# Side-chain changes in a nanobody against a Mesorhizobium head-tail adaptor protein

The target was a head-tail adaptor protein from Mesorhizobium, or possibly one domain of it.

Target sequence: MTGAGDLDRRIELQSATINNSADYNEEVLTWATYASPWAKMEFHSSTESEASARQYAEMGLFFTIRWRPGVDPKHRLIFEDGTYEILGRPREIGRRQFLKLQARLIE

The site comprised strand residues I18, E26–L29, W31, R76, E85 and R104, together with loop residues Y24, N25, D72–H75, L87–R89, I106 and E107. The binder was a 117-residue nanobody, numbered sequentially along its chain rather than by an antibody scheme.

Starting binder: QVQLVESGGGLVQPGGSLRLSCAASRSISSSDNVGWYRQAPGKERESVASHLSSGYLSYADSVKGRFTISRDNAKNTVYLQMNSLKPEDTAVYYCTTTNLRRQTISWGQGTQVTVSS

Modelled complex:
Amino acid sequence: MTGAGDLDRRIELQSATINNSADYNEEVLTWATYASPWAKMEFHSSTESEASARQYAEMGLFFTIRWRPGVDPKHRLIFEDGTYEILGRPREIGRRQFLKLQARLIE
Amino acid sequence: QVQLVESGGGLVQPGGSLRLSCAASRSISSSDNVGWYRQAPGKERESVASHLSSGYLSYADSVKGRFTISRDNAKNTVYLQMNSLKPEDTAVYYCTTTNLRRQTISWGQGTQVTVSS
């Protein structure tokens, strides 16, 4: 069971807006942080193989935060200067106690 | 830079169906998001459906259960199956791809969908 004391890592949750550019067939996304929660970080069942850093990055990390509305798989998260995409629907734990996010490093 | 060309729009009666296709000029990376937006006259563009690189599918509430997005990376094509069409679905529909590393979104020229009796 995750308790509040287990949330010892900091993340940023970000959402995007589309900004116009001079090139009308391609526009730039601007990301803004909408929350900076504390999180428990866990590896997705770390492998013992060092040969596959790409496999590790693709399997991703789990982040557990206090429950909040509005976290969407289209969002991204920032952890220790890495940018991660959110993999699938955030999973609620308990009755609105926590959210568990699976996230993968963007390469 | 990818070029996107939509097709399959047209005039259809309420309750009808259309299948939109979007051809890409080059391979759509499996790490890119793809999606469909629409814009009705006098309104802002709105997201209709997204197929995220993770495999997650997202739909606007107004189209859930009626529209299905799919992608065929081997054919460099994105589809939108639109069933049970309503007059409020009338809009220009745009195919999009999002390059997550470059933080850019690319747009097609759009295809008109008109739902009217």

All structures and binding changes came from a prediction model's assessment of each variant's interface, not from measurement. Each step modified the best design so far, called the parent sequence.

## 1. S53G+S54A+L100Y+R101M

In the binder's CDR2, S53 hydrogen-bonded to target E85 and S54 lay against target L87. In CDR3, L100 rested on target I106, while R101 grazed target I106 and E107. Once all four changes were made, the binder was predicted to grip far more loosely than the parent sequence. No reliable pose emerged, and the loss could not be assigned to any one change.

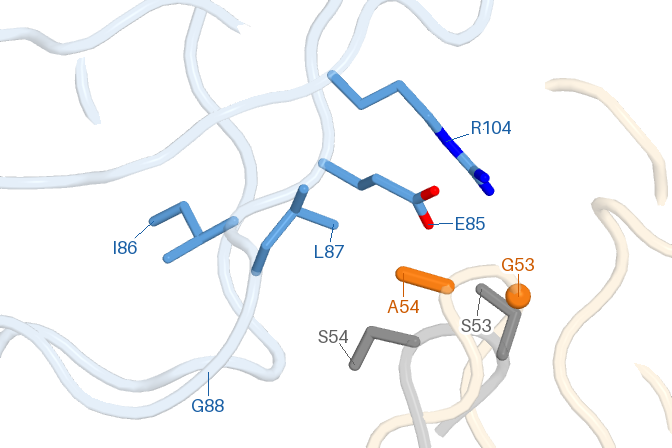
S54A and S53G near target E85, L87 and R104, with old side chains in gray, new ones in orange and target residues in blue. Only one of the repeated predictions is pictured each time, with dashes for its possible hydrogen bonds; some don't hold up in repeat predictions, and the text doesn't count them.

## 2. L52F

CDR2 residue L52 sat against target P73 and K74. The variant's affinity was estimated to be close to that of the parent sequence, which was retained. F52 covered the same residues, suggesting that either hydrophobic side chain suited this patch. New contacts from binder S53 to target R104 and binder T104 to target V28 brought no evident benefit.

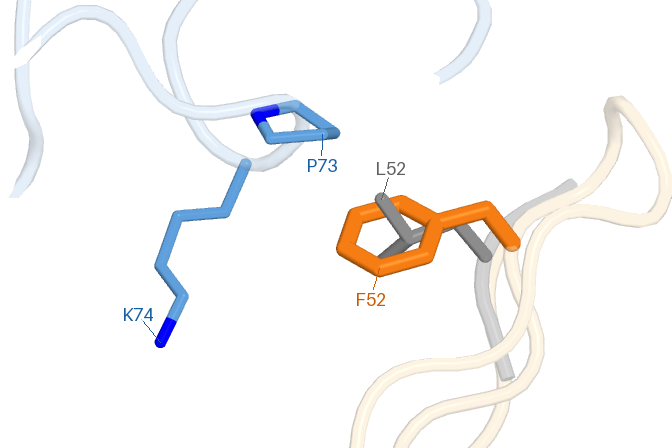
L52F beside target P73 and K74.

## 3. Y56K

The ring of CDR2 residue Y56 lay across target P73, G88 and R89. Against the parent sequence, the variant lost heavily on predicted affinity, and it could not be placed with confidence. Lysine probably failed to replace the broad ring surface, and its charge may have been repelled by target R89.

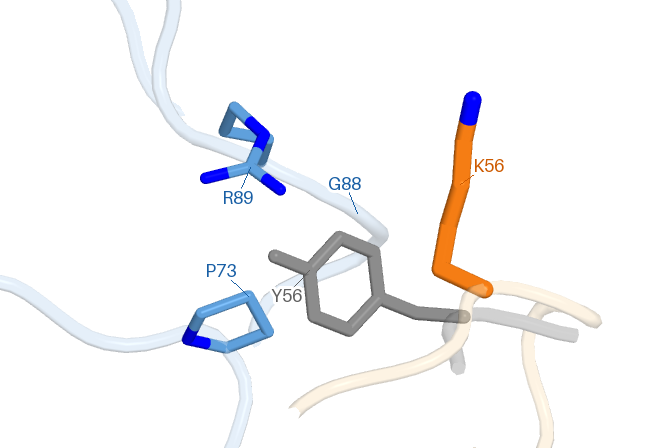
Y56K with target P73, G88 and R89.

## 4. S50K+S53L+Y56R+R101M

In CDR2, S50 brushed target K74, S53 bonded to target E85 and Y56 covered target P73, G88 and R89. CDR3 residue R101 lay at the edge of target I106 and E107. Judged against the parent sequence, the set conferred greatly diminished binding in the model, with no dependable pose. Losing Y56 might have sufficed, although the effects were not separated.

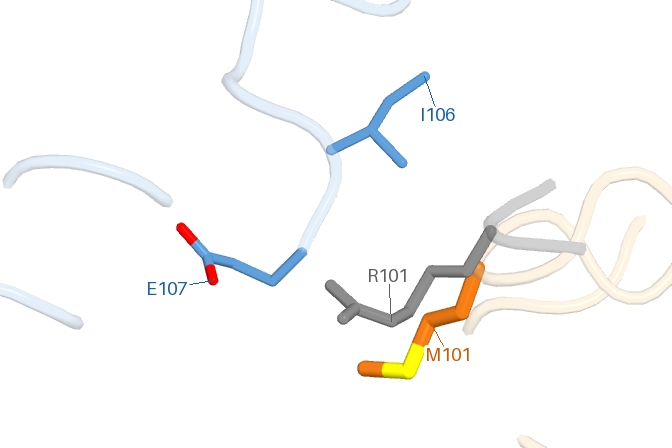
R101M near target I106 and E107, with the variant laid onto the earlier design's pose.

## 5. S31I

CDR1 residue S31 had no persistent contact with the target. S31I was computed to be roughly affinity-neutral and was not kept. The isoleucine also stayed off the interface, which probably explained the tolerance. A salt bridge between binder R45 and target E27 disappeared without apparent cost.

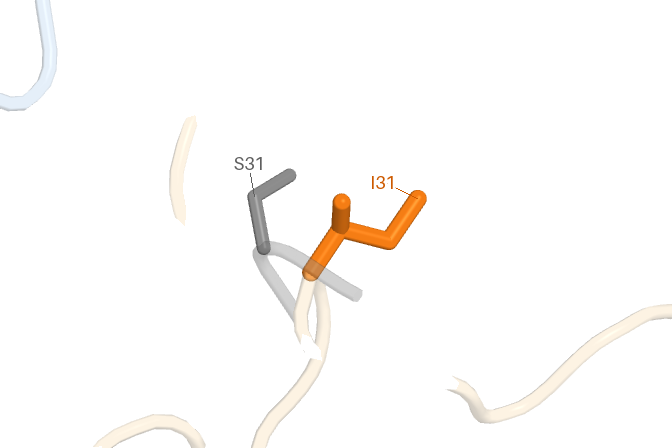
S31I, with no target residue close enough to be drawn.

## 6. S58Q+L100R+Q103S+S106R

CDR2 residue S58 only skimmed target K74. In CDR3, L100 rested on target I106, and S106 lay loosely beside target N25 and E26. Q103 paired with the backbone of target L29, hydrogen-bonded to target W31 and R76, and leaned on that tryptophan. Together the changes were predicted to help binding, and the variant became the parent sequence.

Q58 hydrogen-bonded to target D72 and lay against K74, R100 bonded to the backbone of target I106, and R106 formed a salt bridge with target E26. S103 kept only the backbone pairing, while binder R102 engaged target W31. Longer polar side chains may have reached partners that the serines at 58 and 106 could not, but no single change could be credited.

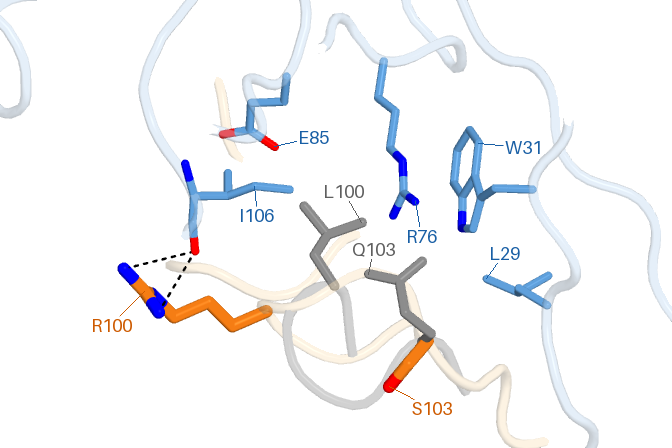
Q103S and L100R with target L29, W31, R76, E85 and I106.

## 7. R100K

CDR3 residue R100 hydrogen-bonded to the backbone of target I106. With R100K in place, the binder was expected to grip about as tightly as the parent sequence, so arginine stayed. Lysine kept the charge but made only glancing contact, implying that this bond contributed little.

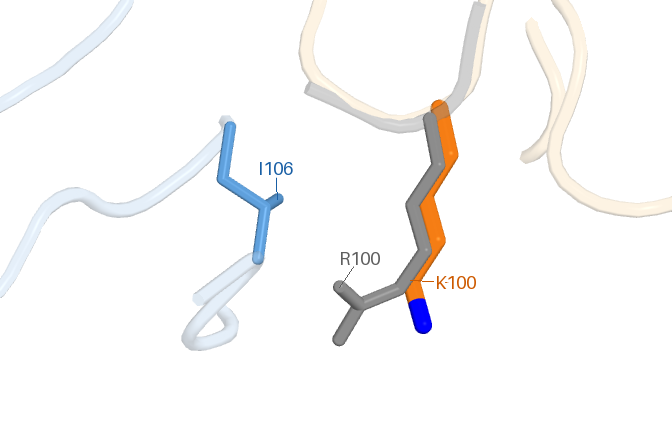
R100K beside target I106.

## 8. L52E

L52 in CDR2 rested on target P73. The variant's affinity was estimated to be far lower than that of the parent sequence. E52 scarcely reached target P73 or K74 and formed no salt bridge with the lysine. Binder Y37 also left target I18, and binder K64 approached the like-charged target R89. A carboxylate was probably a poor substitute for hydrophobic cover over the proline.

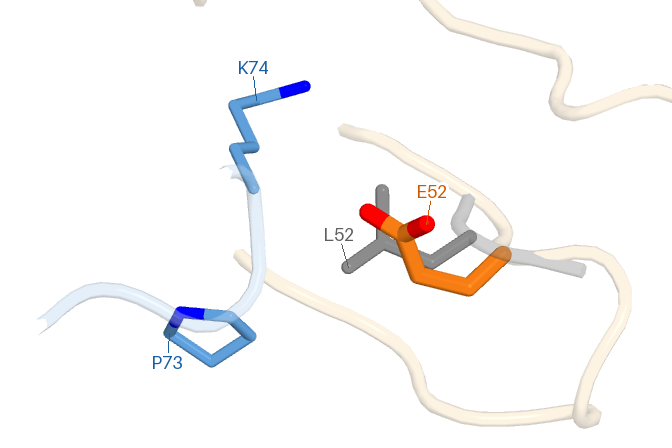
L52E beside target P73 and K74.

## 9. S50L+Y56Q+R102N+S103N

In CDR2, S50 hydrogen-bonded to target K74 and Y56 covered target P73, G88 and R89. In CDR3, R102 engaged target W31 and formed a salt bridge with target E85, while S103 paired with the backbone of target L29. The variant lost to the parent sequence by a wide margin in predicted affinity. Its pose was uncertain, and removal of the tyrosine ring was only one possible cause.

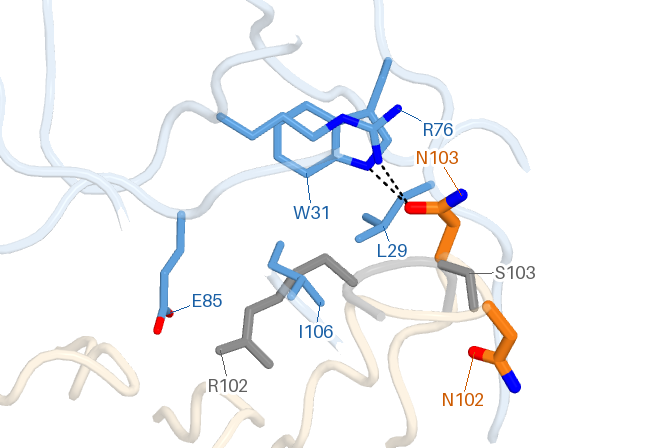
S103N and R102N with target L29, W31, R76, E85 and I106.

## 10. R101G

CDR3 residue R101 now formed a salt bridge with target E107. Relative to the parent sequence, R101G conferred essentially no change in modelled binding and was not adopted. Glycine merely grazed target R76 and I106. The bridge thus appeared dispensable, as solvent-exposed ion pairs often are.

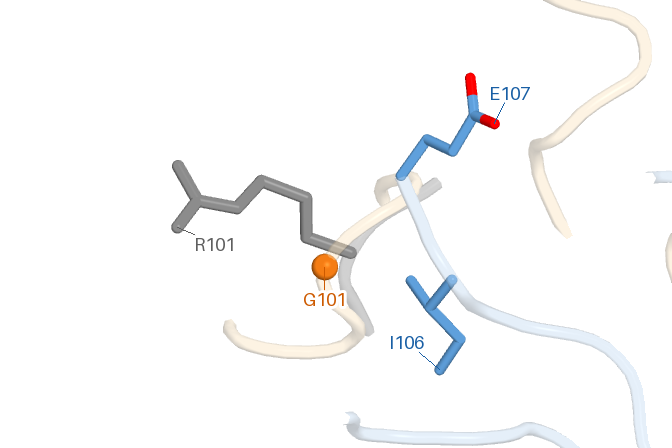
R101G near target I106 and E107.

## 11. L52F

This CDR2 change was repeated on the sequence from step 6, where L52 contacted target P73. L52F was predicted to be affinity-enhancing here and was carried forward. F52 spanned target P73 and K74. Binder Q58 exchanged packing against K74 for a hydrogen bond, and binder S103 bonded to target W31 and R76, while binder S54 and R101 lost contacts. The larger ring may have fitted better among the altered neighbors, since it had offered no advantage in step 2.

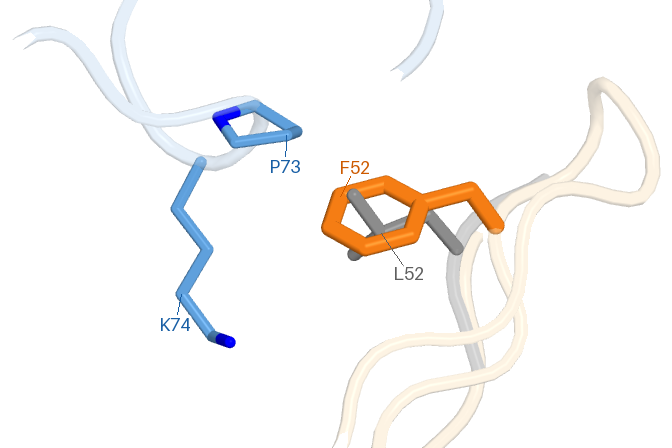
L52F with target P73 and K74.

## 12. S53K

CDR2 residue S53 sat just within reach of target E85 and R104. S53K was computed to hinder binding severely. The lysine ended up near the positive target R104 rather than pairing with E85, making repulsion a likely cause. Binder S103 also lost its bond to target W31.

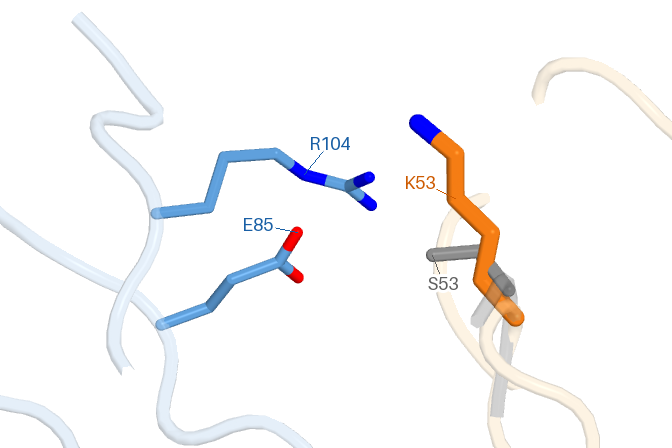
S53K with target E85 and R104.

## 13. S50P+S54P+Y56H+T98L

In CDR2, S50 bonded to target K74, S54 brushed target L87 and Y56 covered target P73, G88 and R89. CDR3 residue T98 lightly touched target L29. After these changes, the binder was predicted to hold the target far more loosely than the parent sequence, and no credible pose was found. The prolines may have distorted CDR2, but their effect was inseparable from the loss of Y56 and T98.

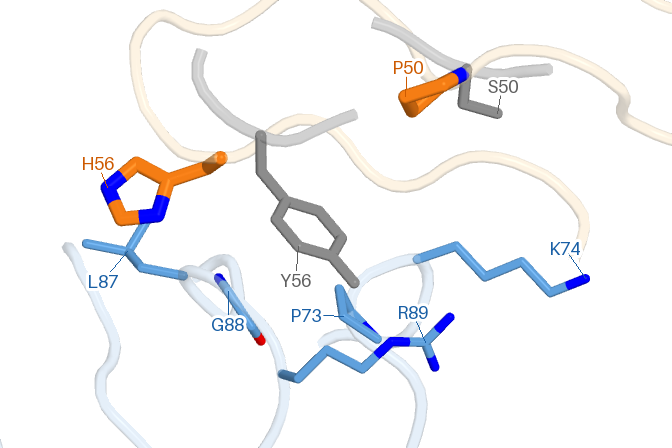
Y56H and S50P with target P73, K74 and L87–R89.

## 14. I105N

CDR3 residue I105 paired with the backbone of target E27 and packed against target E27 and L29. The estimated affinity of I105N fell far below that of the parent sequence. Asparagine kept the backbone pairing and the L29 contact but no longer packed on E27, and neighboring binder residues S103 and T104 lost hydrogen bonds. A branched hydrophobic side chain probably helped seat CDR3 along this strand.

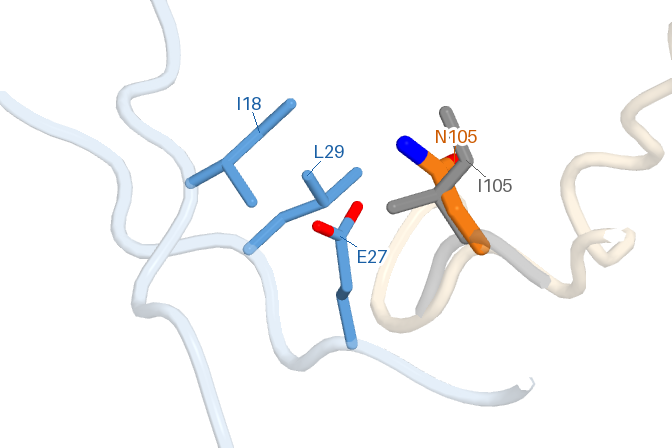
I105N with target I18, E27 and L29.

## 15. S103G

S103 in CDR3 paired with the backbone of target L29 and hydrogen-bonded to target W31 and R76. Against the parent sequence, the variant lost on predicted affinity. Glycine preserved only the backbone pairing, and binder W107 stopped packing on target E27. Added flexibility may have mattered as well as the missing hydroxyl, since step 6 had succeeded without those side-chain bonds.

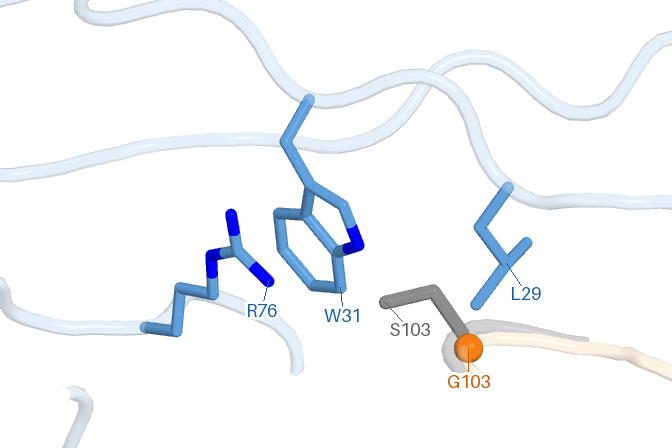
S103G with target L29, W31 and R76.

## 16. R106F

CDR3 residue R106 lay against target E26 and formed a salt bridge with it. R106F conferred about the same predicted binding as the parent sequence and was not kept. The ring still packed on E26, suggesting that surface contact could stand in for charge pairing. New contacts from binder R102 to target W31 and P73 may also have offset hydrogen bonds lost by binder S103 and T104.

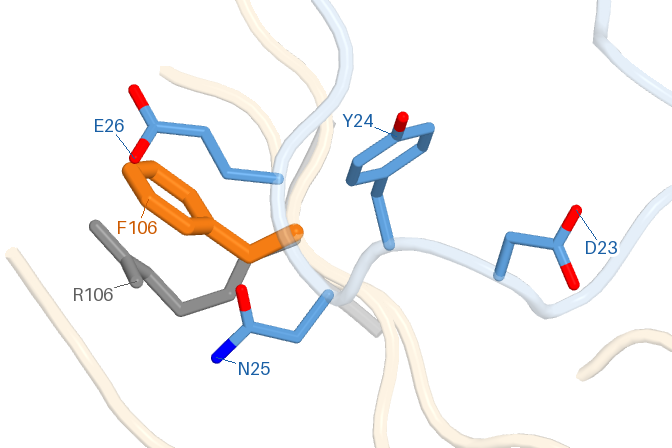
R106F beside target D23–E26.

## 17. N33E

CDR1 residue N33 made no lasting contact with the target. N33E was an affinity-enhancing change in the model and entered the parent sequence. E33 formed a salt bridge with target K74, which gave up hydrogen bonds to binder S47 and Q58. Binder R100 settled against K74 and bonded to the backbone of target P73. The acid probably gave the lysine a better partner without sacrificing the hydrophobic cover at position 52.

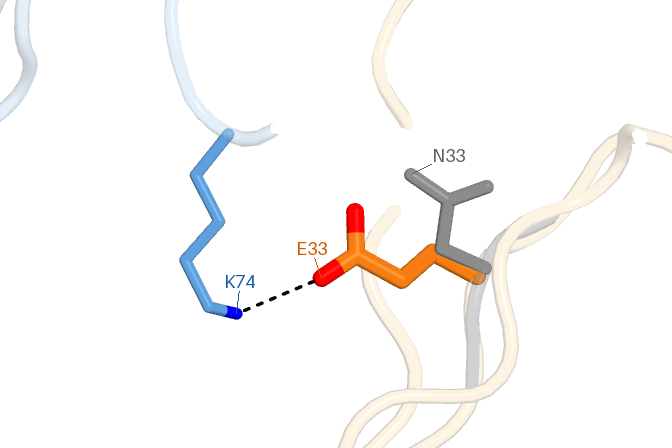
N33E with target K74.

## 18. T98S

CDR3 residue T98 made marginal contact with target L29. T98S was predicted to hinder binding greatly. Serine touched L29 just as lightly, so direct contact did not explain the result. However, binder R100 left target P73–H75 and approached the like-charged target R104, suggesting that the threonine's methyl group helped maintain the shape of CDR3.

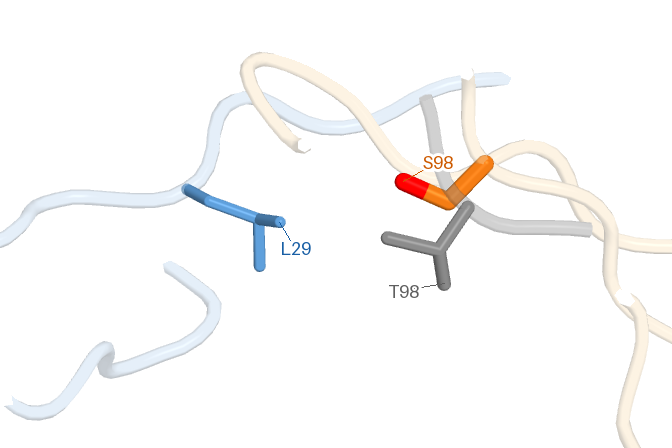
T98S near target L29.

## 19. Y56F+R101K+R102Q+S103G

CDR2 residue Y56 covered target P73, G88 and R89. In CDR3, R101 rested on target I106, R102 grazed target E26, and S103 bonded to target L29 and W31. With these changes, the binder was expected to grip far more loosely than the parent sequence. F56 no longer reached R89, G103 lost the W31 bond and Q102 had no stable partner, although K101 gained contact with target E107. S103G had been unfavorable alone, so the decline could not be attributed specifically to the missing tyrosine hydroxyl.

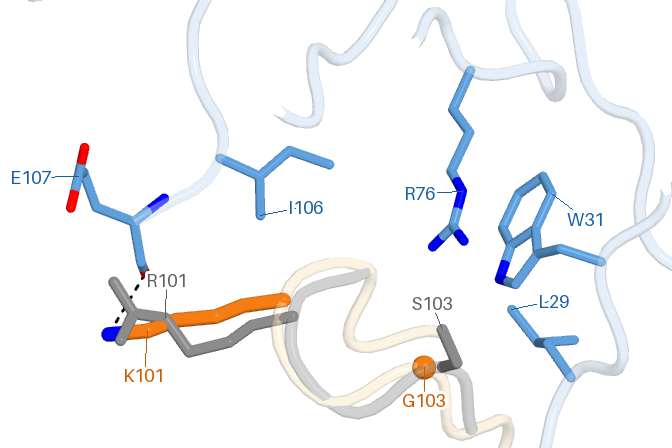
S103G and R101K with target L29, W31, R76, I106 and E107.

## Overall best design and requirements of the site

The best design came from step 17 and carried N33E+L52F+S58Q+L100R+Q103S+S106R. It was predicted to bind far better than the starting binder, with a confidently modelled interface.

Final binder: QVQLVESGGGLVQPGGSLRLSCAASRSISSSDEVGWYRQAPGKERESVASHFSSGYLQYADSVKGRFTISRDNAKNTVYLQMNSLKPEDTAVYYCTTTNRRRSTIRWGQGTQVTVSS

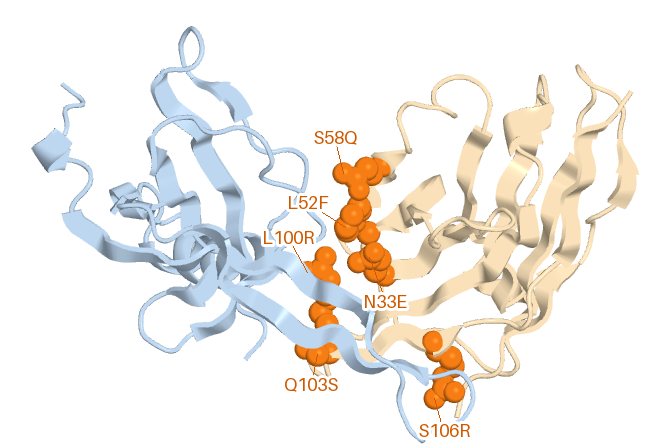
The final complex, with the target in pale blue, the binder in pale orange and side chains that differ from the start as orange spheres.

The predictions favored a binder that engaged two regions. Along target N25–L29, binder residues 103, 105 and 107 made backbone hydrogen bonds. Hydrophobic I105 and W107 also covered target I18, and serine was preferred to glycine at 103. Around the target's P73–K74 loop, the predictions favored phenylalanine at binder position 52, an acid at 33 to pair with K74, and tyrosine at 56, extending to target G88 and R89. Every variant lacking Y56 fared much worse, though only lysine was tested alone. Binder Q58 reached target D72, but its contribution was never isolated.

Binder positions 31, 100, 101 and 106 tolerated the single changes tried, even where a salt bridge was lost. The predictions argued against an acid at 52, lysine at 53 or 56 near the target's arginines, asparagine at 105, and trimming T98 to serine despite its slight contact with the target.